# Fitting an antibody to an archaeal RelE/ParE toxin

How should an antibody meet a surface that is both oily and charged? This site, on an archaeal RelE/ParE family toxin from a type II toxin-antitoxin system, combines a helix rich in positive charge, a hydrophobic patch flanked by acidic residues, and a strand with exposed backbone. Covering such a surface displaces water, which rewards nonpolar contact but leaves polar groups needing new partners.

Target sequence: MTFTVTLASQPRKFIKKLSEPNLARVFKKLDALSSNPLPKGAKIVEGRREKTYRVRAGDIRILYTVFWEEKVVLISIIDRRPTAYR

Starting antibody Fv: VH: QVQLVQSGAEVKKPGSSVKVSCKASGGIFSRDAISWVRQAPGQGLEWMGGIFPGIGETNYAQKFQGRVTITADESTSTAYMELSSLRSEDTAVYYCARASKSLGYGADIWGQGTMVTVSS VL: DIQMTQSPSTLSASVGDRVTITCRASRDEDILIAWYQQKPGKAPKLLIYLDKRLLSGVPSRFSGSGSGTEFTLTISSLQPDDFATYYCQQSYNYLNKTFGGGTKVEIK

The two are predicted to dock like this:
Amino acid sequence: MTFTVTLASQPRKFIKKLSEPNLARVFKKLDALSSNPLPKGAKIVEGRREKTYRVRAGDIRILYTVFWEEKVVLISIIDRRPTAYR
Amino acid sequence: QVQLVQSGAEVKKPGSSVKVSCKASGGIFSRDAISWVRQAPGQGLEWMGGIFPGIGETNYAQKFQGRVTITADESTSTAYMELSSLRSEDTAVYYCARASKSLGYGADIWGQGTMVTVSS
Amino acid sequence: DIQMTQSPSTLSASVGDRVTITCRASRDEDILIAWYQQKPGKAPKLLIYLDKRLLSGVPSRFSGSGSGTEFTLTISSLQPDDFATYYCQQSYNYLNKTFGGGTKVEIK
């Protein structure tokens, strides 16, 4: 079973800024979501209007919604989470 | 390796329809969009529309709305483009192309092209 | 639909010249730009994606730049193999695309 992964506006802007290694990591994760939108380690993000999941590609988080009937994974946010905590 | 192989050249009369096929081999058909692009002799590239085969979602360029239908059959890994009410200005080479999300939906794989000639 | 205005339509140049081709979008919609090279009788060949990233195997004399509504393809030192027609393409999303009108690069 294969889902179509699509990018909203913020992810389209963000991926233009990524280094080549980080771009590859992100797209490897997006390809995995295409095959299985609920991988091990996916977490629900609280307080969102749509049911939203989060996965990580290194220090980059990826937030998405799954439209099960349409077989679409919509990527709503991709951003970098610095390791600021100690 | 992914390849796109298109159906052969066609000669059509004005007012008729043409249906061009685009078969994907050596790769995954449903993950990326298939675009249809035409080029009249001596003219530029013109995006006609596209489909996500996995969900069947389509969109068409405004110029072709109402005349073009794009479909896909996952079981045969084949996309189709049908253009109706043909006119002489529809004489062109018609390409299918795979647009990959990792390439910003740039098309890295192209079919060989199908010449469609519309003449009386 | 987002319109792409490409200029110039034809450009005469010599081997070694710096060549610049421009595409302008009718709106700033966070579009993704690709650049293609096409030689007669052949399908287009992708050169640049995501505005400025070179596809593997494309010579480094090609570069892309720009943001917002204005985008540029540059060939830093034109080679004999580079005489061809070049097209920009915008992608607003996976099913909303527009080509520029093309730029034919001819030998002077």
């Amino acid at each position: 079973m294969t889902f179509t992964v699509t990018l909203a506006s913020q992810p389209r802007k963000f991926i233009k800024k990524l280094s080549e290694p980080n771009l590859a990591r992100v797209f490897k994760k997006l390809d995995a979501l295409s095959s299985n939108p609920l991988p091990k380690g996916a977490k629900i993000v609280e307080g969102r209007r749509e049911k939203t999941y989060r996965v990580r590609a290194g220090d980059i988080r990826i937030l998405y919604t799954v439209f099960w009937e349409e077989k679409v994974v919509l990527i709503s946010i991709i951003d970098r989470r610095p390791t600021a905590y100690r | 390796q992914v390849q796109l192989v298109q159906s052969g050249a066609e000669v059509k009369k004005p007012g008729s329809s043409v249906k061009v096929s685009c078969k994907a081999s050596g790769g995954i058909f449903s993950r990326d969009a298939i675009s249809w692009v035409r080029q009249a002799p001596g003219q530029g590239l013109e995006w006609m529309g596209g489909i996500f085969p996995g969900i069947g979602e389509t969109n068409y360029a405004q110029k072709f709305q109402g005349r073009v239908t794009i479909t896909a059959d996952e079981s045969t890994s084949t996309a189709y483009m049908e253009l109706s009410s043909l006119r002489s200005e529809d004489t062109a080479v018609y390409y299918c192309a795979r647009a990959s999300k990792s390439l910003g939906y740039g098309a890295d794989i192209w079919g060989q092209g199908t010449m469609v000639t519309v003449s009386s | 639909d987002i319109q792409m205005t490409q200029s110039p339509s034809t450009l005469s140049a010599s081997v070694g010249d710096r060549v610049t081709i421009t595409c302008r979008a009718s709106r700033d919609e966070d579009i993704l730009i690709a650049w293609y090279q096409q030689k007669p009788g052949k399908a287009p060949k992708l050169l640049i994606y995501l505005d400025k990233r070179l596809l593997s195997g494309v010579p480094s004399r090609f570069s892309g730049s720009g943001s917002g509504t204005e985008f540029t393809l540059t060939i830093s030192s034109l080679q004999p193999d580079d005489f061809a027609t070049y097209y920009c393409q915008q992608s607003y999303n996976y099913l909303n695309k527009t080509f520029g009108g093309g730029t034919k690069v001819e030998i002077k």

Binder residues carry H: for the heavy chain or L: for the light chain, and target residues have no prefix. Numbering runs sequentially along each chain. A script chose the mutations, applying them each time to the best design so far. All structures and binding outcomes here were computed, and none was measured.

## Trial 1: L:leucine 32 to valine and L:arginine 53 to lysine

L:Leu32 rested against Arg12. L:Arg53 hydrogen-bonded to the backbone of Ile15, Lys16 and Leu18, formed a salt bridge with Glu20 and touched Leu23.

The predicted interface after these mutations was far less stable. No reliable bound structure emerged, and the starting design was kept. Lysine preserves the charge but lacks arginine's broad array of hydrogen-bond donors, a possible cause, although the shorter valine may also have mattered.

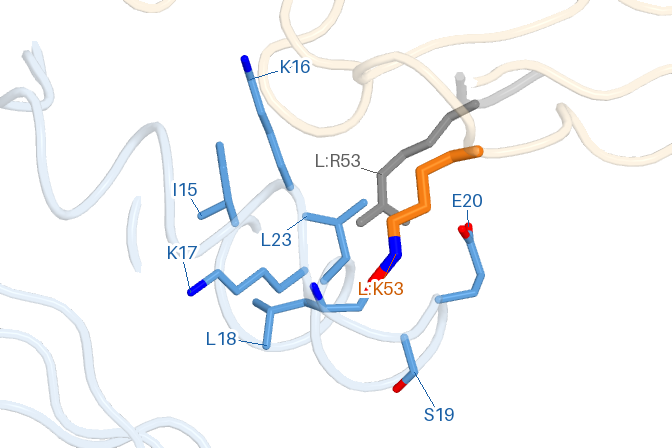
L:Arginine 53 to lysine, with the old side chain gray, the new one orange, and target residues including Ile15, Lys16, Leu18 and Glu20 blue. Here and below, any dashes link polar atoms that lie close in one sampled model; the text follows the consensus of the predictions, so the two can differ.

## Trial 2: H:arginine 31 to tyrosine and H:tyrosine 105 to leucine

H:Arg31 hydrogen-bonded to Ser35, and H:Tyr105 to the backbone of Val5.

Predicted binding moved sharply downward, and the pair was dropped. The variant could not be placed with confidence. A leucine side chain cannot hydrogen-bond to the strand, which may have contributed.

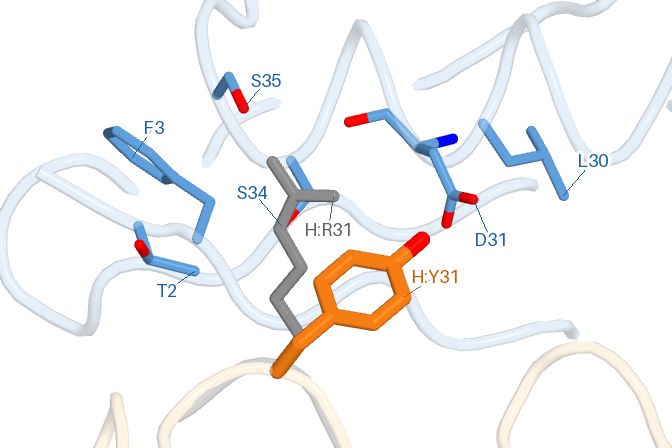
H:Arginine 31 to tyrosine, overlaid on the earlier complex near Asp31, Ser34 and Ser35.

## Trial 3: H:glycine 54 to alanine and L:lysine 52 to aspartate

H:Gly54 only grazed Lys71, as L:Lys52 did Lys16.

With these mutations, the binder was expected to bind much less avidly, so neither was kept. Its placement was uncertain, and such faint original contacts did not explain the loss.

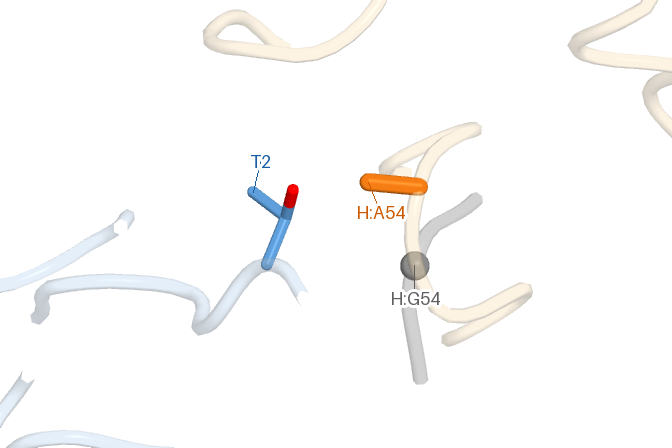
H:Glycine 54 to alanine near Thr2.

## Trial 4: L:tyrosine 92 to phenylalanine and L:tyrosine 94 to phenylalanine

L:Tyr92 lay at the edge of contact with Arg12, and L:Tyr94 with Thr6.

The modelled binder engaged the target less tightly than the best design so far and was set aside. There was no dependable structure to inspect. Each mutation removed only a hydroxyl, suggesting a role for at least one of those groups.

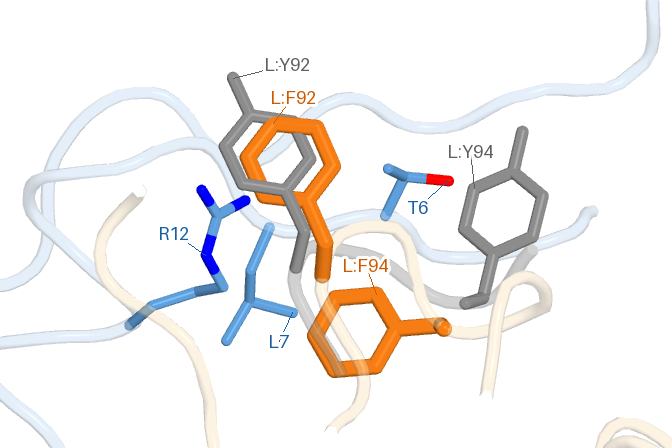
L:Tyrosine 92 and L:tyrosine 94 to phenylalanine near Thr6, Leu7 and Arg12.

## Trial 5: H:lysine 101 to glutamate

H:Lys101, in the third heavy-chain loop, lay across Val5 and Phe27 and formed a salt bridge with Asp31.

This variant showed a large loss in computed affinity and was discarded. Its binding geometry was unresolved, but the reversal probably put a negative charge beside Asp31, on a nonpolar surface ill suited to it.

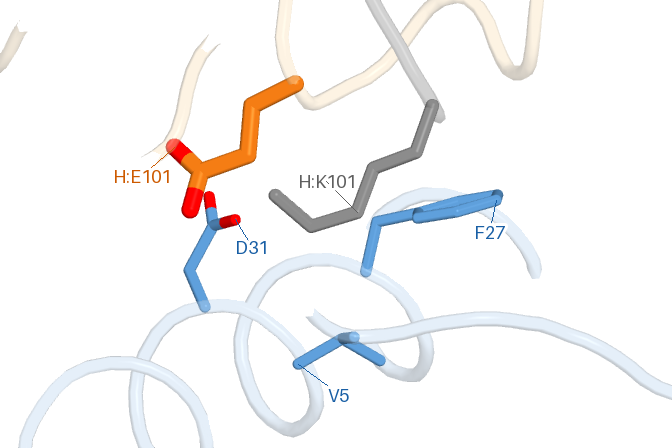
H:Lysine 101 to glutamate, overlaid on the earlier complex with Val5, Phe27 and Asp31.

## Trial 6: L:aspartate 51 to threonine and L:lysine 52 to proline

In the second light-chain loop, L:Asp51 leaned on Lys16 and paired with its charge, while L:Lys52 brushed the same residue.

The resulting interface was predicted to be much less stable, and the starting design stood. No clear docking arrangement appeared. Threonine would forfeit the salt bridge, and proline could have distorted the loop.

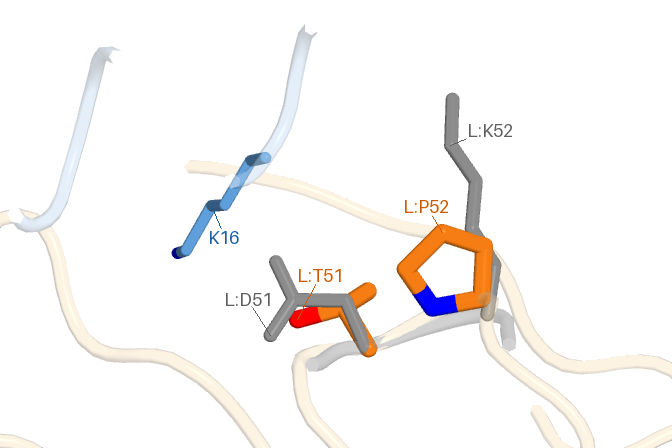
L:Aspartate 51 to threonine and L:lysine 52 to proline, overlaid on the earlier complex beside Lys16.

## Trial 7: H:serine 102 to tyrosine

H:Ser102 sat against Phe27 on the hydrophobic patch.

Predicted binding showed no clear movement, so serine stayed. Tyrosine kept the Phe27 contact and both touched and hydrogen-bonded to Asp31. Elsewhere, Thr2 gained contact with H:Phe52 but lost its bond to H:Ser30. There was apparently room for a ring, though its extra contacts brought no net benefit.

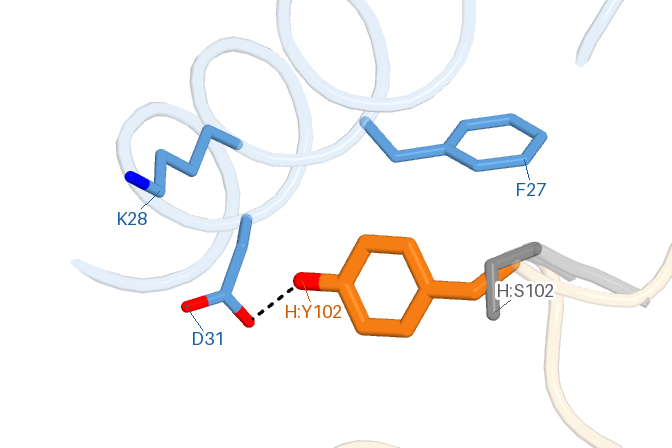
H:Serine 102 to tyrosine near Phe27, Lys28 and Asp31.

## Trial 8: L:aspartate 30 to isoleucine and L:tyrosine 49 to methionine

L:Asp30 hydrogen-bonded to Ser9, lay against Lys13 in a salt bridge, and used its backbone to bond with Arg12. The framework residue L:Tyr49 scarcely reached Glu20.

With this pair, the binder was expected to bind far less avidly and was rejected. Its position on the target was uncertain. Isoleucine cannot reproduce aspartate's polar contacts with the basic helix, a likely cost, though methionine's share was unknown.

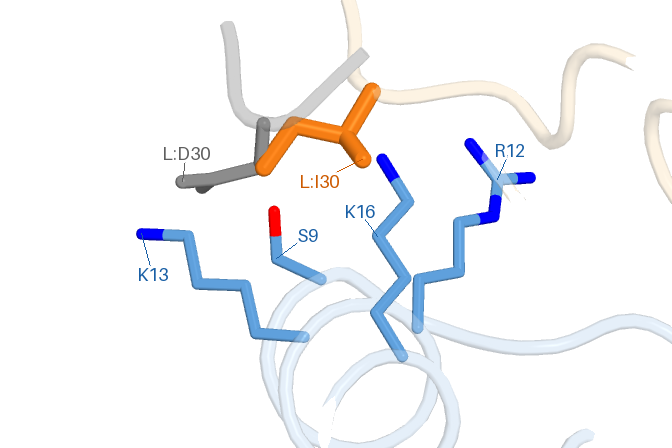
L:Aspartate 30 to isoleucine among Ser9, Arg12, Lys13 and Lys16.

## Trial 9: L:aspartate 51 to glutamate and L:arginine 53 to histidine

L:Asp51 paired with Lys16, while L:Arg53 held Glu20 and the backbone around the end of the basic helix.

The binder bearing both mutations was predicted to engage far less tightly than the best design so far, which remained in place. No trustworthy complex was obtained. Histidine is shorter than arginine and mostly neutral, so it probably could not sustain that network, and glutamate may have misplaced the neighbouring charge.

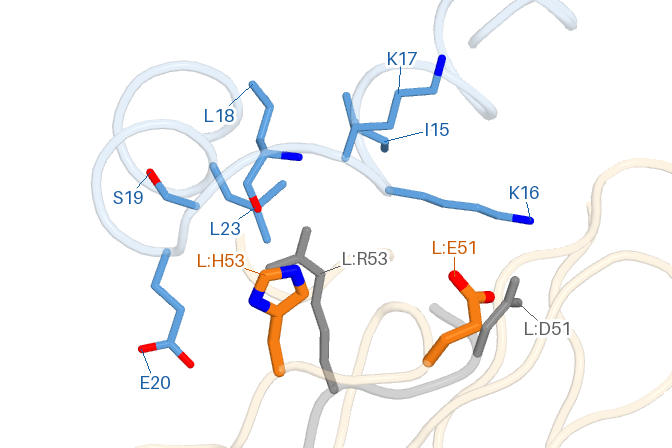
L:Arginine 53 to histidine and L:aspartate 51 to glutamate near Ile15, Lys16, Glu20 and Leu23.

## Trial 10: H:serine 30 to tyrosine and H:glycine 54 to aspartate

H:Ser30 hydrogen-bonded to Thr2, and H:Gly54 made marginal contact with Lys71.

The variant suffered a large loss in predicted affinity and was dropped. Both replacements added bulk, so crowding was possible, but without a reliable structure the cause stayed open.

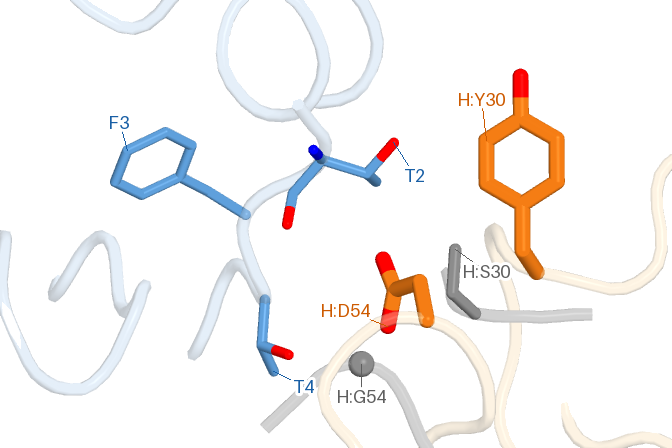
H:Glycine 54 to aspartate and H:serine 30 to tyrosine beside Thr2, Phe3 and Thr4.

## Trial 11: H:arginine 31 to lysine and H:lysine 101 to leucine

H:Arg31 bonded to Ser35. H:Lys101 touched Val5 and Phe27 while pairing with Asp31.

The predicted interface was far more stable, and this became the best design so far. H:Leu101 nestled against Val5, Leu7, Phe27 and Leu30. H:Lys31 kept the Ser35 bond and took over the salt bridge with Asp31. L:Leu50 also reached Phe27, while H:Ser30 lost its bond to Thr2.

The pair seemed to divide the labour, with leucine covering the oily patch and lysine meeting the charge at its rim. Neither mutation was tested alone, so the credit belonged to them jointly.

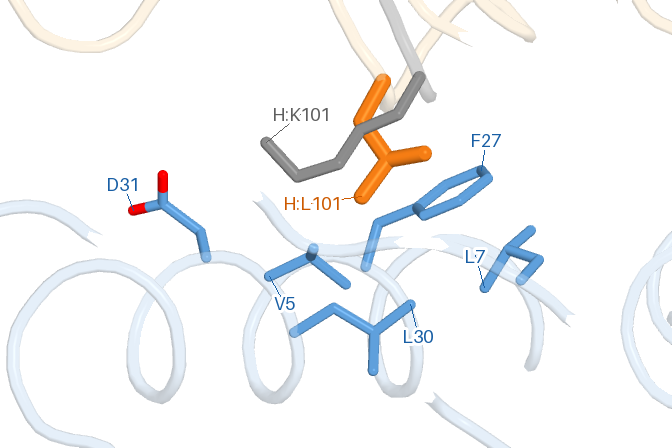
H:Lysine 101 to leucine among Val5, Leu7, Phe27, Leu30 and Asp31.

## Trial 12: L:glutamate 29 to aspartate and L:isoleucine 31 to phenylalanine

These residues in the first light-chain loop hydrogen-bonded through their own backbones, L:Glu29 to Arg12 and L:Ile31 to Lys16.

Predicted binding moved upward, and both mutations were carried forward. The new residues made the same backbone bonds, so the contacts did not account for the gain. A better-supported loop shape was one possibility.

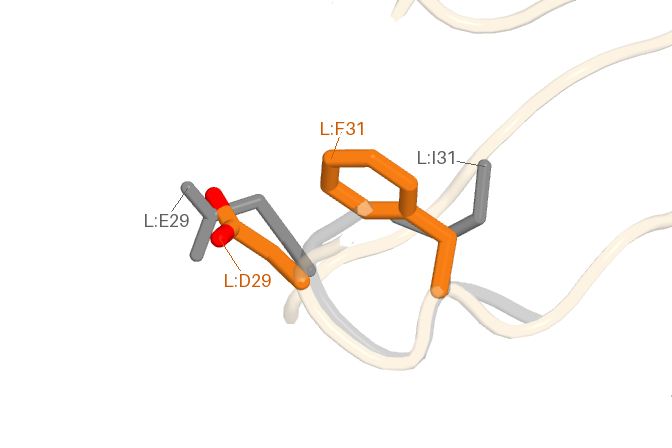
L:Isoleucine 31 to phenylalanine and L:glutamate 29 to aspartate, with no target residue near enough to draw.

## Trial 13: H:leucine 101 to histidine and L:tyrosine 94 to aspartate

H:Leu101 covered the hydrophobic patch, and L:Tyr94 by now rested on Thr4.

With these mutations, the binder was expected to bind much less avidly, and neither was retained. H:His101 touched Phe27 and Asp31 but no longer Val5, Leu7 or Leu30, while L:Asp94 found no lasting partner. Packing of H:Phe52 against Thr2 and L:Asp30 against Arg12 also disappeared. Reduced nonpolar coverage at either mutated position could explain the decline.

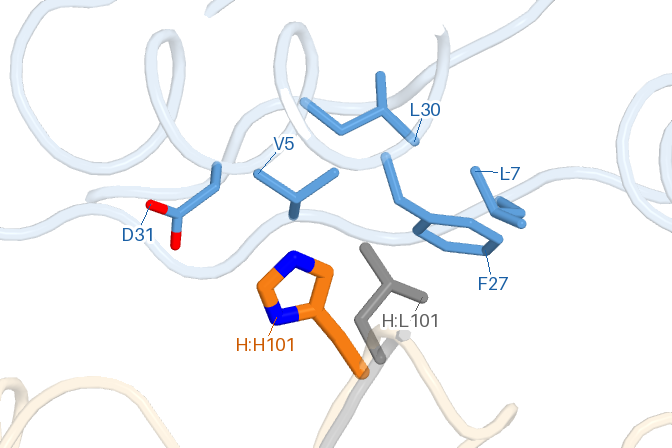
H:Leucine 101 to histidine among Val5, Leu7, Phe27, Leu30 and Asp31.

## Trial 14: H:serine 30 to asparagine and L:leucine 32 to glutamate

H:Ser30 now only skimmed Thr2, and L:Leu32 still lay against Arg12.

The modelled binder engaged far less tightly than the best design so far and was discarded. Yet H:Asn30 touched and hydrogen-bonded to Thr2, and L:Glu32 formed a salt bridge with Arg12 and contacted Lys16. H:Ile55 reached Thr4, but H:Phe52, L:Asp30 and L:Tyr94 each lost some packing. The new polar bonds may not have repaid the cost of shedding water and disturbing other contacts.

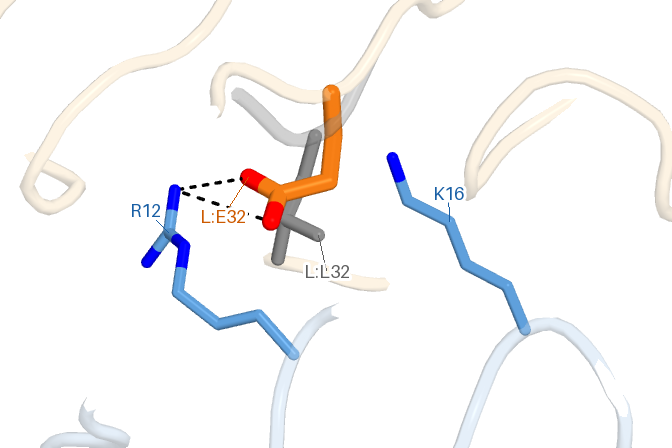
L:Leucine 32 to glutamate beside Arg12 and Lys16.

## Trial 15: H:isoleucine 55 to asparagine

H:Ile55, in the second heavy-chain loop, leaned against the strand residue Lys71.

The variant showed a gain in computed affinity and became the best design so far. H:Asn55 kept that contact and added a hydrogen bond to the Lys71 backbone. H:Phe52 reached Phe3 and H:Glu57 bonded to Thr4, although L:Asp30 lost its packing against Arg12. This lone mutation probably helped by offering an amide to a backbone group that isoleucine could not satisfy.

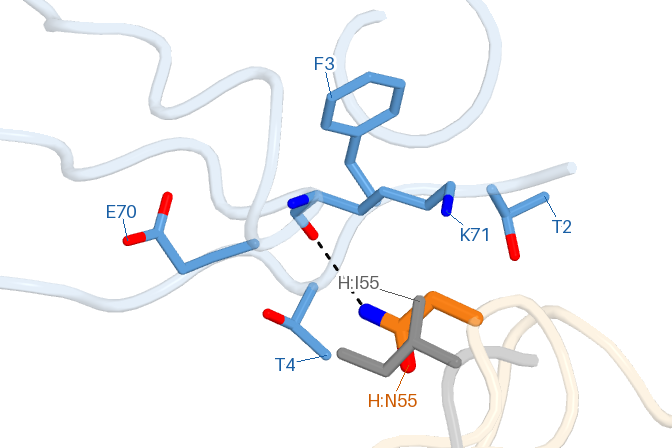
H:Isoleucine 55 to asparagine near Thr2, Phe3, Thr4, Glu70 and Lys71.

## Trial 16: H:glycine 54 to serine and H:leucine 101 to tyrosine

H:Gly54 lay just within reach of Thr2, while H:Leu101 contacted Val5, Leu7, Phe27 and Leu30.

The predicted interface was far less stable, and the pair was rejected. H:Ser54 bonded to Thr4, and H:Tyr101 bonded to Asp31 but lost Leu7. H:Phe52 left Thr2 and Phe3, and H:Asn55 switched its bond from the backbone of Lys71 to that of Glu70. Tyrosine may have fitted the patch poorly, or serine may have shifted its loop.

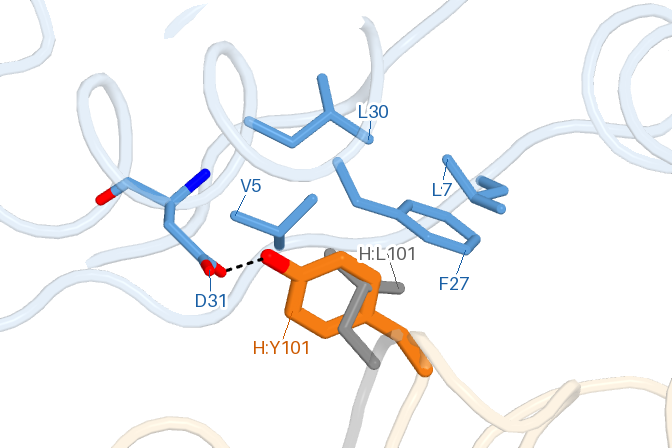
H:Leucine 101 to tyrosine among Val5, Leu7, Phe27, Leu30 and Asp31.

## Trial 17: H:phenylalanine 52 to glutamate and L:asparagine 93 to phenylalanine

H:Phe52 spread over Thr2, Phe3 and Thr4, while L:Asn93 hardly met Thr6.

This variant lost predicted affinity and was not kept. H:Glu52 touched only Thr4, and L:Phe93 made no consistent contact. H:Asn55 traded its Lys71 bond for bonds to Thr2 and Thr4, L:Asp30 regained packing against Arg12, and H:Glu57 and H:Tyr105 lost their bonds to the strand. Removing the H:Phe52 ring plausibly loosened this region, though the light-chain mutation could have contributed.

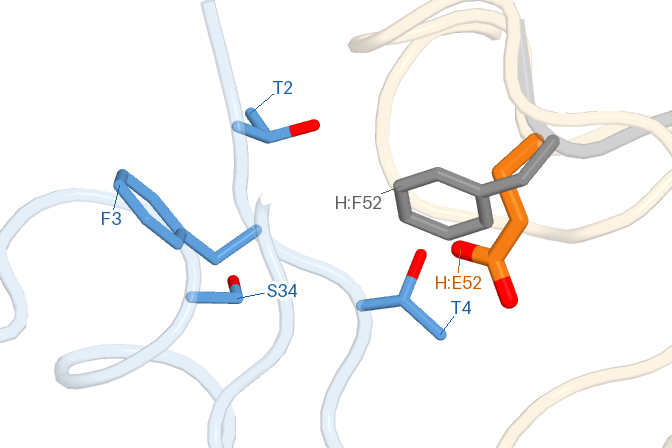
H:Phenylalanine 52 to glutamate near Thr2, Phe3, Thr4 and Ser34.

## The final design

The overall best came from trial 15. It combined H:arginine 31 to lysine, H:isoleucine 55 to asparagine, H:lysine 101 to leucine, L:glutamate 29 to aspartate and L:isoleucine 31 to phenylalanine. Its predicted binding was far better than the starting design's, with a confidently modelled interface.

Final sequence: VH: QVQLVQSGAEVKKPGSSVKVSCKASGGIFSKDAISWVRQAPGQGLEWMGGIFPGNGETNYAQKFQGRVTITADESTSTAYMELSSLRSEDTAVYYCARASLSLGYGADIWGQGTMVTVSS VL: DIQMTQSPSTLSASVGDRVTITCRASRDDDFLIAWYQQKPGKAPKLLIYLDKRLLSGVPSRFSGSGSGTEFTLTISSLQPDDFATYYCQQSYNYLNKTFGGGTKVEIK

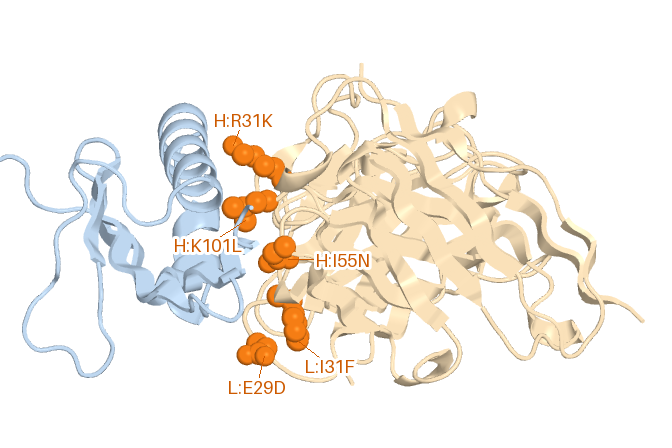
The final complex, with the target pale blue, the binder pale orange and side chains that differ from the start as orange spheres.

## What this target wants from a binder

The predictions favored leucine at H:101 against Val5, Leu7, Phe27 and Leu30, together with H:Lys31 to meet Asp31 and Ser35. Along the strands, they favored the aromatic H:Phe52 and hydrogen-bonding side chains: H:Asn55 for the Lys71 backbone, H:Glu57 for Thr4 and H:Tyr105 for the Val5 backbone.

On the light chain, the preferred design set acidic L:Asp30 and L:Asp51 against the basic helix, with nonpolar support from L:Leu32 and L:Leu50. L:Arg53 held the helix end and Glu20, and L:Tyr92 and L:Tyr94 covered Arg12 and Thr4. L:Asp29 and L:Phe31 were favored as a pair, for reasons the contacts left unclear.

The clearest thing to avoid was a negative charge at H:101. The predictions also went against polar rings there, replacements of H:Gly54, and even conservative changes to L:Leu32, L:Asp51 or L:Arg53, though all that evidence came from paired mutations. An added hydrogen bond or salt bridge was no guarantee of stronger predicted binding, and the favored designs gained theirs while largely preserving the surrounding packing.